Scientist: What is the target, and where does the binder sit on it?

Colleague: It is an anti-sigma factor antagonist from Streptomycetaceae, or possibly one domain of it. The binder, a nanobody, is modelled against a face of strands and neighbouring loops. All structures and outcomes here are computed, so every effect on binding is a prediction rather than a measurement.

Scientist: The target sequence is: MREDVTVTDPLFQVSTTLDGDVPGLWLVGELDLDGTAKLRAALDDCFARPSDCVVLNLWGLRFCDCAGLNVLLEAKVTADRIGTELCVEGARAQVARLLALTGADEVFADSVQRLPPRTL

The starting nanobody is: QVKLQESGGGLVQPGESLTLSCAVSVRLSSVLEMGWYRQAPGKQREMVASIDIFDYTDYLDSVKGRFTVSRDNTKNTVKLQMNSLKPEDTAIYYCNAHSRERRRPREYWGQGTQVTVSS

Here is the predicted structure of the unmutated complex.
Amino acid sequence: MREDVTVTDPLFQVSTTLDGDVPGLWLVGELDLDGTAKLRAALDDCFARPSDCVVLNLWGLRFCDCAGLNVLLEAKVTADRIGTELCVEGARAQVARLLALTGADEVFADSVQRLPPRTL
Amino acid sequence: QVKLQESGGGLVQPGESLTLSCAVSVRLSSVLEMGWYRQAPGKQREMVASIDIFDYTDYLDSVKGRFTVSRDNTKNTVKLQMNSLKPEDTAIYYCNAHSRERRRPREYWGQGTQVTVSS
Repeated sequence: MREDVTVTDPLFQVSTTLDGDVPGLWLVGELDLDGTAKLRAALDDCFARPSDCVVLNLWGLRFCDCAGLNVLLEAKVTADRIGTELCVEGARAQVARLLALTGADEVFADSVQRLPPRTL
Repeated sequence: QVKLQESGGGLVQPGESLTLSCAVSVRLSSVLEMGWYRQAPGKQREMVASIDIFDYTDYLDSVKGRFTVSRDNTKNTVKLQMNSLKPEDTAIYYCNAHSRERRRPREYWGQGTQVTVSS
């Protein structure tokens, strides 16, 4: 008898943190077409509250395909339009390789330039 | 803020088994990834096994099929079952956790537990 309890753990999770007033979105698992609606909803909610900076952390993201990448690029376009700095951090392995191969890593490179200045 | 405590190390003969355990001070669901690392004398620390919140696992090639990492969310523990131990597995084994922080995950380490496989 099969003990398939139909525990279908989501393969993709988005969670939100706040460090002071800076929201952080943490992507964990595999981001493909099935996860894009969840990610868009989280981004929409995040961008609805004005902020100078949003951190999008990809360290826990094990896999991303072109559908996932498109949502990340859409987020950058939206952030630029509304005047919010989008800081994309922590990509590893396959995800880092995807960003490098597509040139998206350069699209997100400005996140370092948005660090607070030292002369305050 | 995350505290890790390893246990279960010891001295064994080749071919025997050991189970390492790591007690974690926070809920495992709040930790992005747990792992086991080892360091033999004179060598660099290396990843042995990792497990994430979806129970996705990765292993060092030389331990695949012999070692199994698992987690128990109700006991807040992560275990490493080590079967068919070899003298080359002799090392200090460390539990490791990556937790969500502002921009990068924060890394936490246990104190380590000695595993010795006699030759």

Numbering runs sequentially along each chain, without an antibody scheme. What happens with binder Met34 to Thr in CDR1, together with His98 to Phe in CDR3?

Colleague: The pair is predicted to weaken binding. His98 originally lies against target Trp59, while Met34 makes no consistent contact. The variant has no reliable pose, so we cannot tell whether the larger ring fits poorly or the loss of methionine unsettles the nanobody itself.

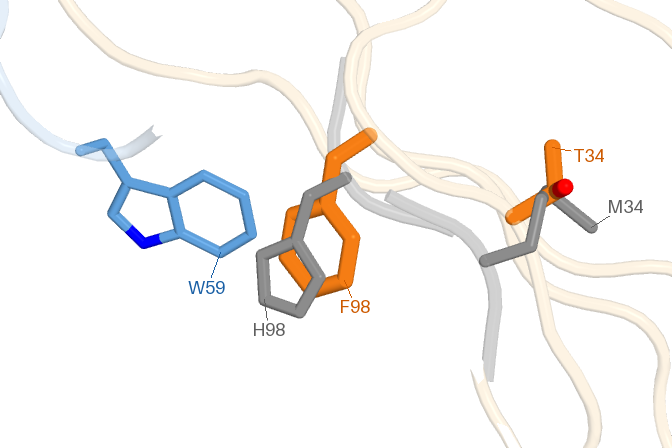
Binder Met34 to Thr and His98 to Phe near target Trp59, with old side chains gray, new ones orange and target residues blue. In every panel, a dashed line is a polar contact in that particular model; the text counts only contacts that most of the models share.

Scientist: And Arg103 to Tyr, in the binder's CDR3?

Colleague: Predicted affinity is about the same. Arginine touches target Val55 and Cys87 and forms a salt bridge with Glu89. Tyrosine gives up the bridge and rests on Val22 and Val55, keeping the backbone hydrogen bond to Asn57. Nonpolar contact may make up for the lost charge pair. The starting design stays.

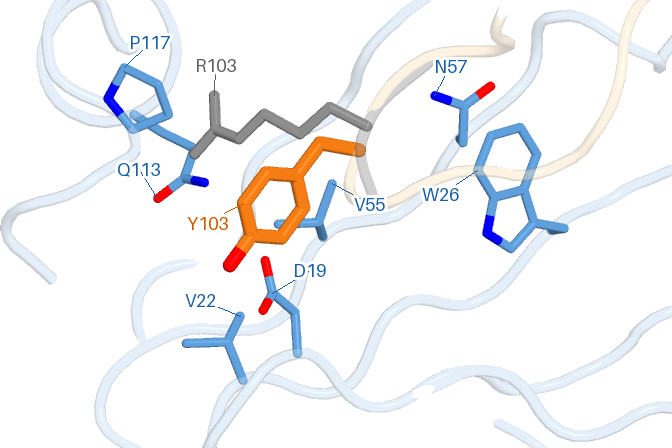
Binder Arg103 to Tyr, with target Val22, Val55 and Asn57.

Scientist: What about binder Glu33 to Tyr, in CDR1?

Colleague: That is predicted to destabilize the complex severely. Glu33 sits against target Trp59, and with tyrosine no dependable pose emerges. A rigid ring may be too bulky beside that tryptophan.

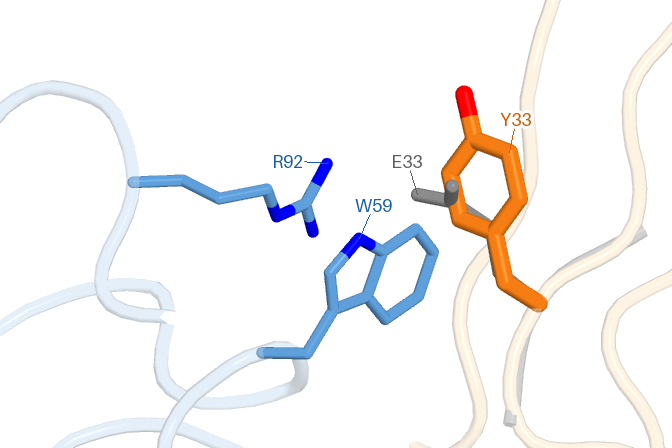
Binder Glu33 to Tyr overlaid on the earlier design's pose, with target Trp59 and Arg92.

Scientist: How does binder Phe54 to Thr, in CDR2, fare?

Colleague: It is predicted to strengthen binding, and becomes the best design so far. Phenylalanine spans target Leu11, Phe12, Gln13, Val28 and Gly29. Threonine keeps only Leu11, Gln13 and Val28, but binder Asp52 now reaches Val28 too. The smaller side chain may let the loop settle more comfortably.

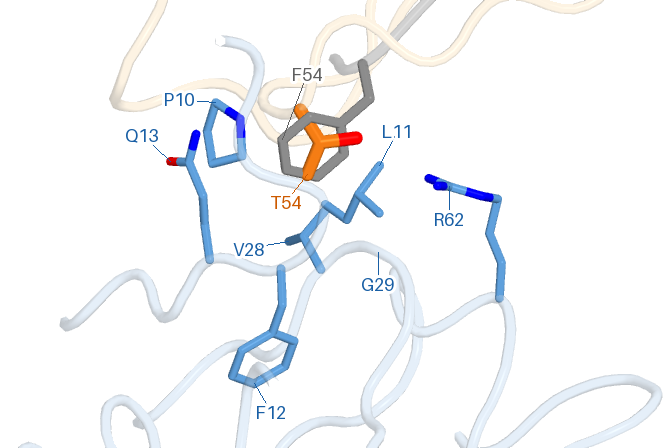
Binder Phe54 to Thr, with target Leu11, Phe12, Gln13, Val28 and Gly29.

Scientist: With Thr54 carried forward, what does binder Tyr56 to Ile do?

Colleague: Predicted affinity is much lower. This CDR2 tyrosine lies against target Arg62, and the isoleucine variant cannot be placed with confidence. An aromatic face suits arginine's flat, charged end, which a branched aliphatic side chain probably cannot match.

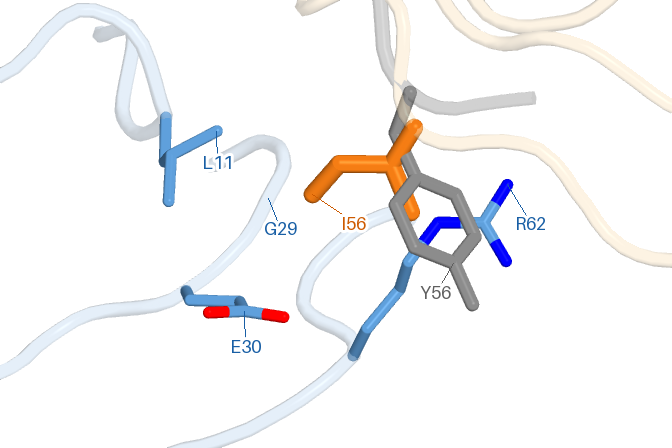
Binder Tyr56 to Ile, with target Gly29, Glu30 and Arg62.

Scientist: Suppose the binder takes Asp52 to Tyr and Arg103 to Leu together.

Colleague: Together they are predicted to weaken binding greatly. Asp52, in CDR2, pairs with target Arg62, and Arg103 pairs with Glu89. Neither replacement can form a salt bridge, and the pose becomes uncertain. This variant alone cannot divide the blame.

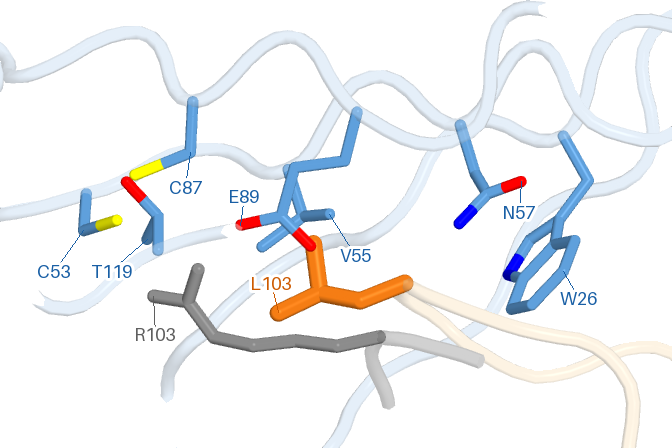
Binder Arg103 to Leu overlaid on the earlier design's pose, with target Val55, Asn57 and Glu89.

Scientist: And Asp52 to Tyr by itself?

Colleague: It too is predicted to destabilize the complex sharply, again without a reliable pose. Aspartate touches target Val28 while pairing with Arg62, so losing the charge, adding bulk, or both could matter. This mutation is enough to account for the previous result, leaving Leu103's effect unknown.

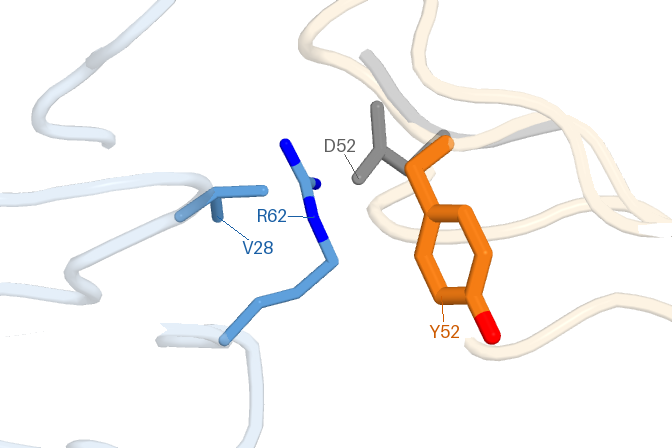
Binder Asp52 to Tyr overlaid on the earlier design's pose, with target Val28 and Arg62.

Scientist: What comes of binder Asp55 to Asn, in the same loop?

Colleague: Predicted affinity is essentially unchanged. Neither side chain holds a lasting contact with the target, so this negative charge seems dispensable. The best design so far keeps Asp55.

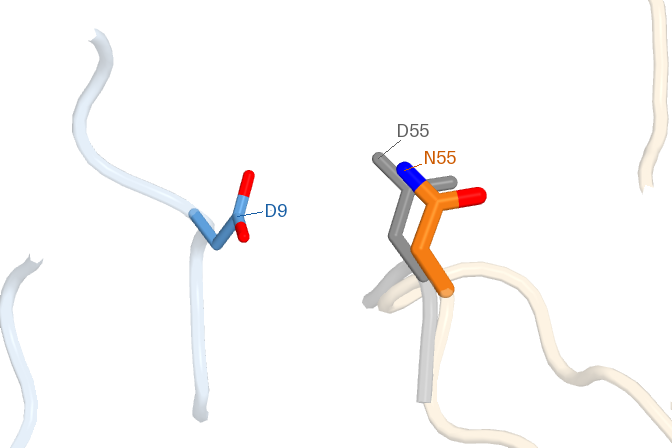
Binder Asp55 to Asn, with target Asp9.

Scientist: How about binder Asp52 to Met with Arg102 to Tyr?

Colleague: The predicted affinity is far lower. The mutations remove Asp52's salt bridge to target Arg62 and, in CDR3, Arg102's bridge to target Asp19. No trustworthy pose remains. The result fits a need for an acid at position 52, though the loss of Arg102 may contribute.

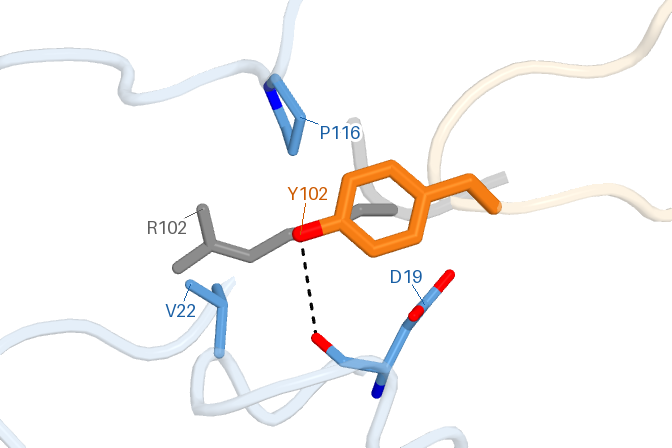
Binder Arg102 to Tyr, with target Asp19, Val22 and Pro116.

Scientist: What if binder Leu32 to Met comes with Arg100 to Leu?

Colleague: That combination is predicted to weaken binding substantially. Leu32, in CDR1, contacts target Trp26 and Trp59. Arg100, in CDR3, lies along Ser15, Thr17 and Trp26, with hydrogen bonds to Ser15 and the Thr16 backbone. The variant's placement is uncertain. Flexible methionine might fit the tryptophans less snugly, but either mutation could be responsible.

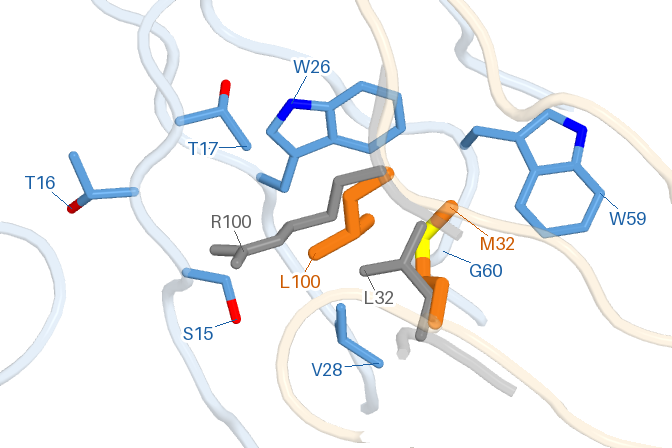
Binder Leu32 to Met and Arg100 to Leu, with target Ser15, Thr16, Thr17, Trp26 and Trp59.

Scientist: And binder Asp52 to Glu alongside Asp55 to Arg?

Colleague: These are predicted to destabilize the complex. Glu52 keeps the Val28 contact and the salt bridge to target Arg62, and also presses against that arginine. Position 55 still makes no consistent contact. The contacts therefore do not explain the drop, which could reflect the longer acid or the charge reversal.

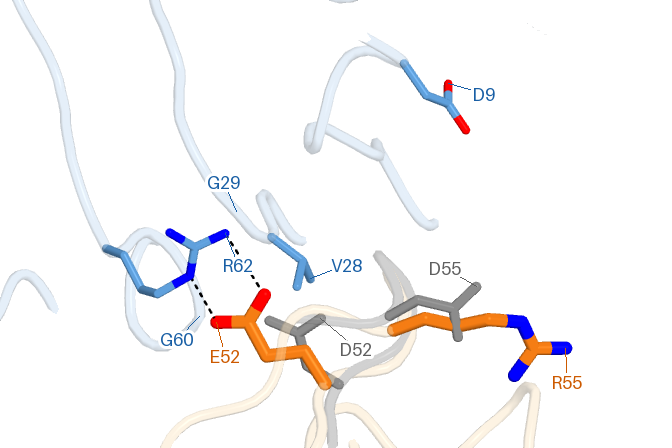
Binder Asp52 to Glu and Asp55 to Arg, with target Asp9, Val28 and Arg62.

Scientist: In the binder's CDR1, what about Leu32 to Glu plus Glu33 to Arg?

Colleague: Predicted affinity falls a long way, and the model finds no convincing pose. Both original residues touch target Trp59, and Leu32 also touches Trp26. A charge replacing leucine against those rings is plausibly costly, although the long arginine could also interfere.

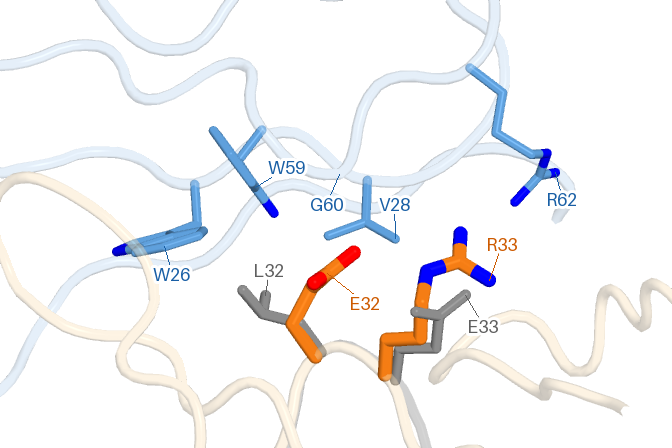
Binder Leu32 to Glu and Glu33 to Arg, with target Trp26, Val28 and Trp59.

Scientist: What does binder Arg100 to Pro do?

Colleague: It is predicted to stabilize the complex, giving a new best design so far. Proline loses arginine's hydrogen bonds to target Ser15 and Thr16 but still touches Thr17 and Trp26, while binder Thr54 gains contact with Phe12. Those hydrogen bonds appear expendable. Proline may stiffen CDR3 in a useful shape, something the earlier leucine would not offer.

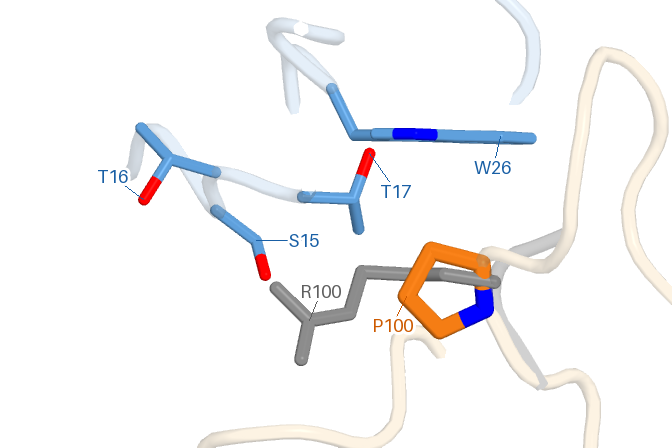
Binder Arg100 to Pro, with target Ser15, Thr16, Thr17 and Trp26.

Scientist: Keeping Pro100, how does binder Ser29 to Ala compare?

Colleague: There is no appreciable change in predicted affinity. Either residue at this CDR1 position only grazes target Ser15, so the hydroxyl seems to add little. Ser29 stays.

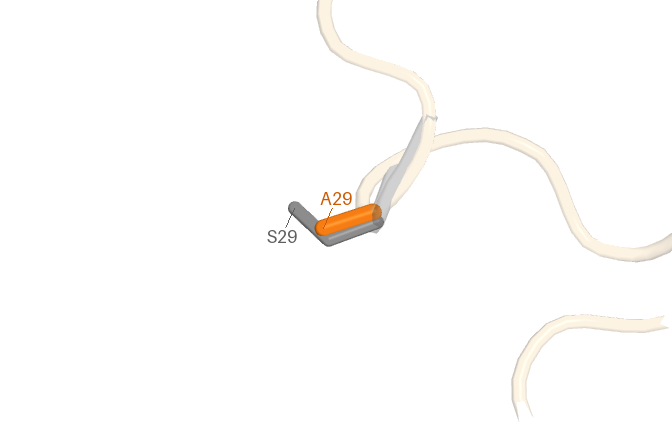
Binder Ser29 to Ala, with no target residue close enough to be drawn.

Scientist: And binder His98 to Pro with Arg104 to Thr, both in CDR3?

Colleague: They are predicted to weaken binding drastically, leaving the pose unresolved. His98 rests on target Trp59, whereas Arg104 only brushes Trp26. That makes losing the histidine, or constraining the backbone there, the likelier cause, though neither mutation is isolated.

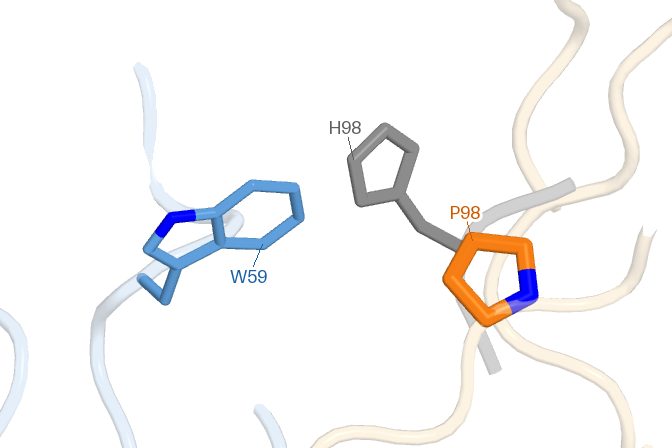
Binder His98 to Pro, with target Trp59.

Scientist: What about binder Ile53 to Leu, in CDR2, combined with Arg103 to Tyr?

Colleague: Predicted affinity is higher, and both mutations enter the best design so far. Leu53 touches target Gln13 and Val28, as isoleucine does. Tyr103 drops the Glu89 salt bridge, keeps Val55 and the backbone hydrogen bond to Asn57, and adds Arg118. Tyrosine alone was neutral earlier, which hints at a better fit for leucine, but the surrounding design has changed, so credit remains uncertain.

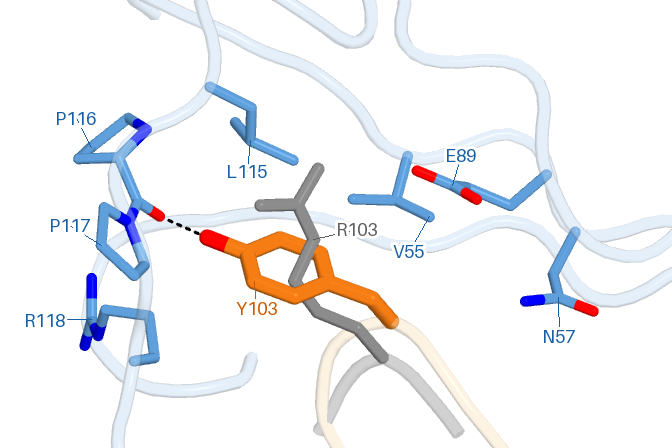
Binder Arg103 to Tyr, with target Val55, Asn57, Glu89 and Arg118.

Scientist: And binder Glu33 to Leu with Glu101 to Ser?

Colleague: This variant is predicted to strengthen binding, and both mutations are kept. Leu33 retains the contact with target Trp59, while position 101, in CDR3, skims Trp26 before and after. Binder Arg102 gains a hydrogen bond to the Asp19 backbone and contact with Val22. Leucine may suit the tryptophan by being nonpolar without tyrosine's bulk, but removing the charge at 101 could also help.

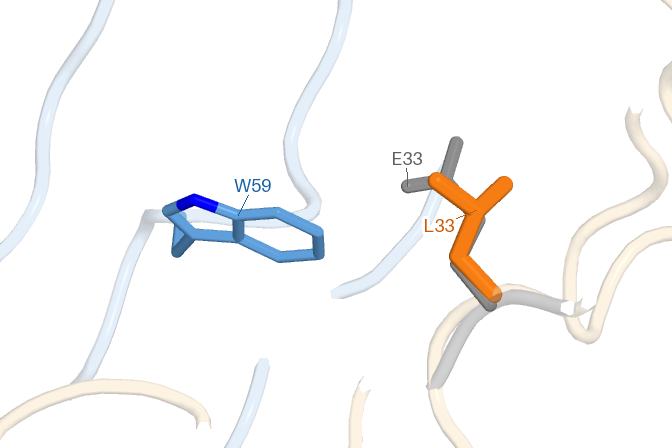
Binder Glu33 to Leu, with target Trp59.

Scientist: Which design is best overall?

Colleague: That last variant, with Leu33, Leu53, Thr54, Pro100, Ser101 and Tyr103. Its predicted affinity is far higher than the starting design's, and its interface is modelled confidently.

Its sequence is: QVKLQESGGGLVQPGESLTLSCAVSVRLSSVLLMGWYRQAPGKQREMVASIDLTDYTDYLDSVKGRFTVSRDNTKNTVKLQMNSLKPEDTAIYYCNAHSPSRYRPREYWGQGTQVTVSS

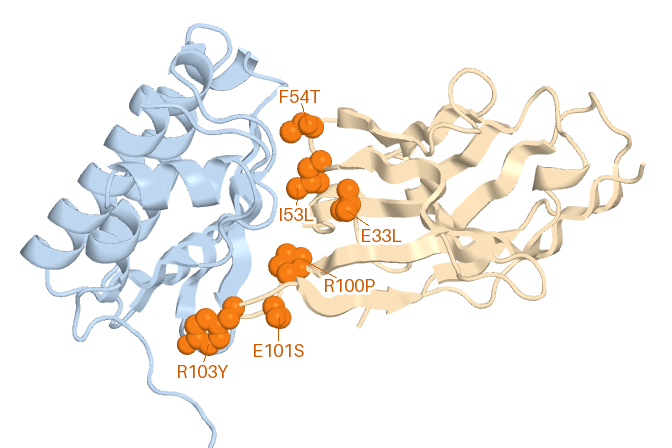
The whole final complex, with the target pale blue, the binder pale orange and side chains that differ from the start as orange spheres.

Scientist: So what does this target want from a binder?

Colleague: The predictions favor covering target Trp26 and Trp59 with compact, mostly nonpolar side chains. Binder Leu32 and Pro105 touch both, Leu33 and His98 meet Trp59, and Pro100 meets Trp26. At target Arg62 they favor a short acid, Asp52, and an aromatic ring, Tyr56. Beside these, Leu53 and the small Thr54 cover Gln13 and Val28, with Thr54 also hydrogen bonding to Arg62 in the final model.

Binder Arg102 pairs with target Asp19, though it is never changed alone and lies near the like-charged Arg118. Position 103 accepts arginine or tyrosine, both keeping the backbone hydrogen bond to Asn57. Mild changes at binder positions 29 and 55 matter little.

The predictions argue against tyrosine at binder positions 33 or 52 and isoleucine at 56. Replacing Leu32 or His98 also looks risky, although that evidence comes only from paired mutations.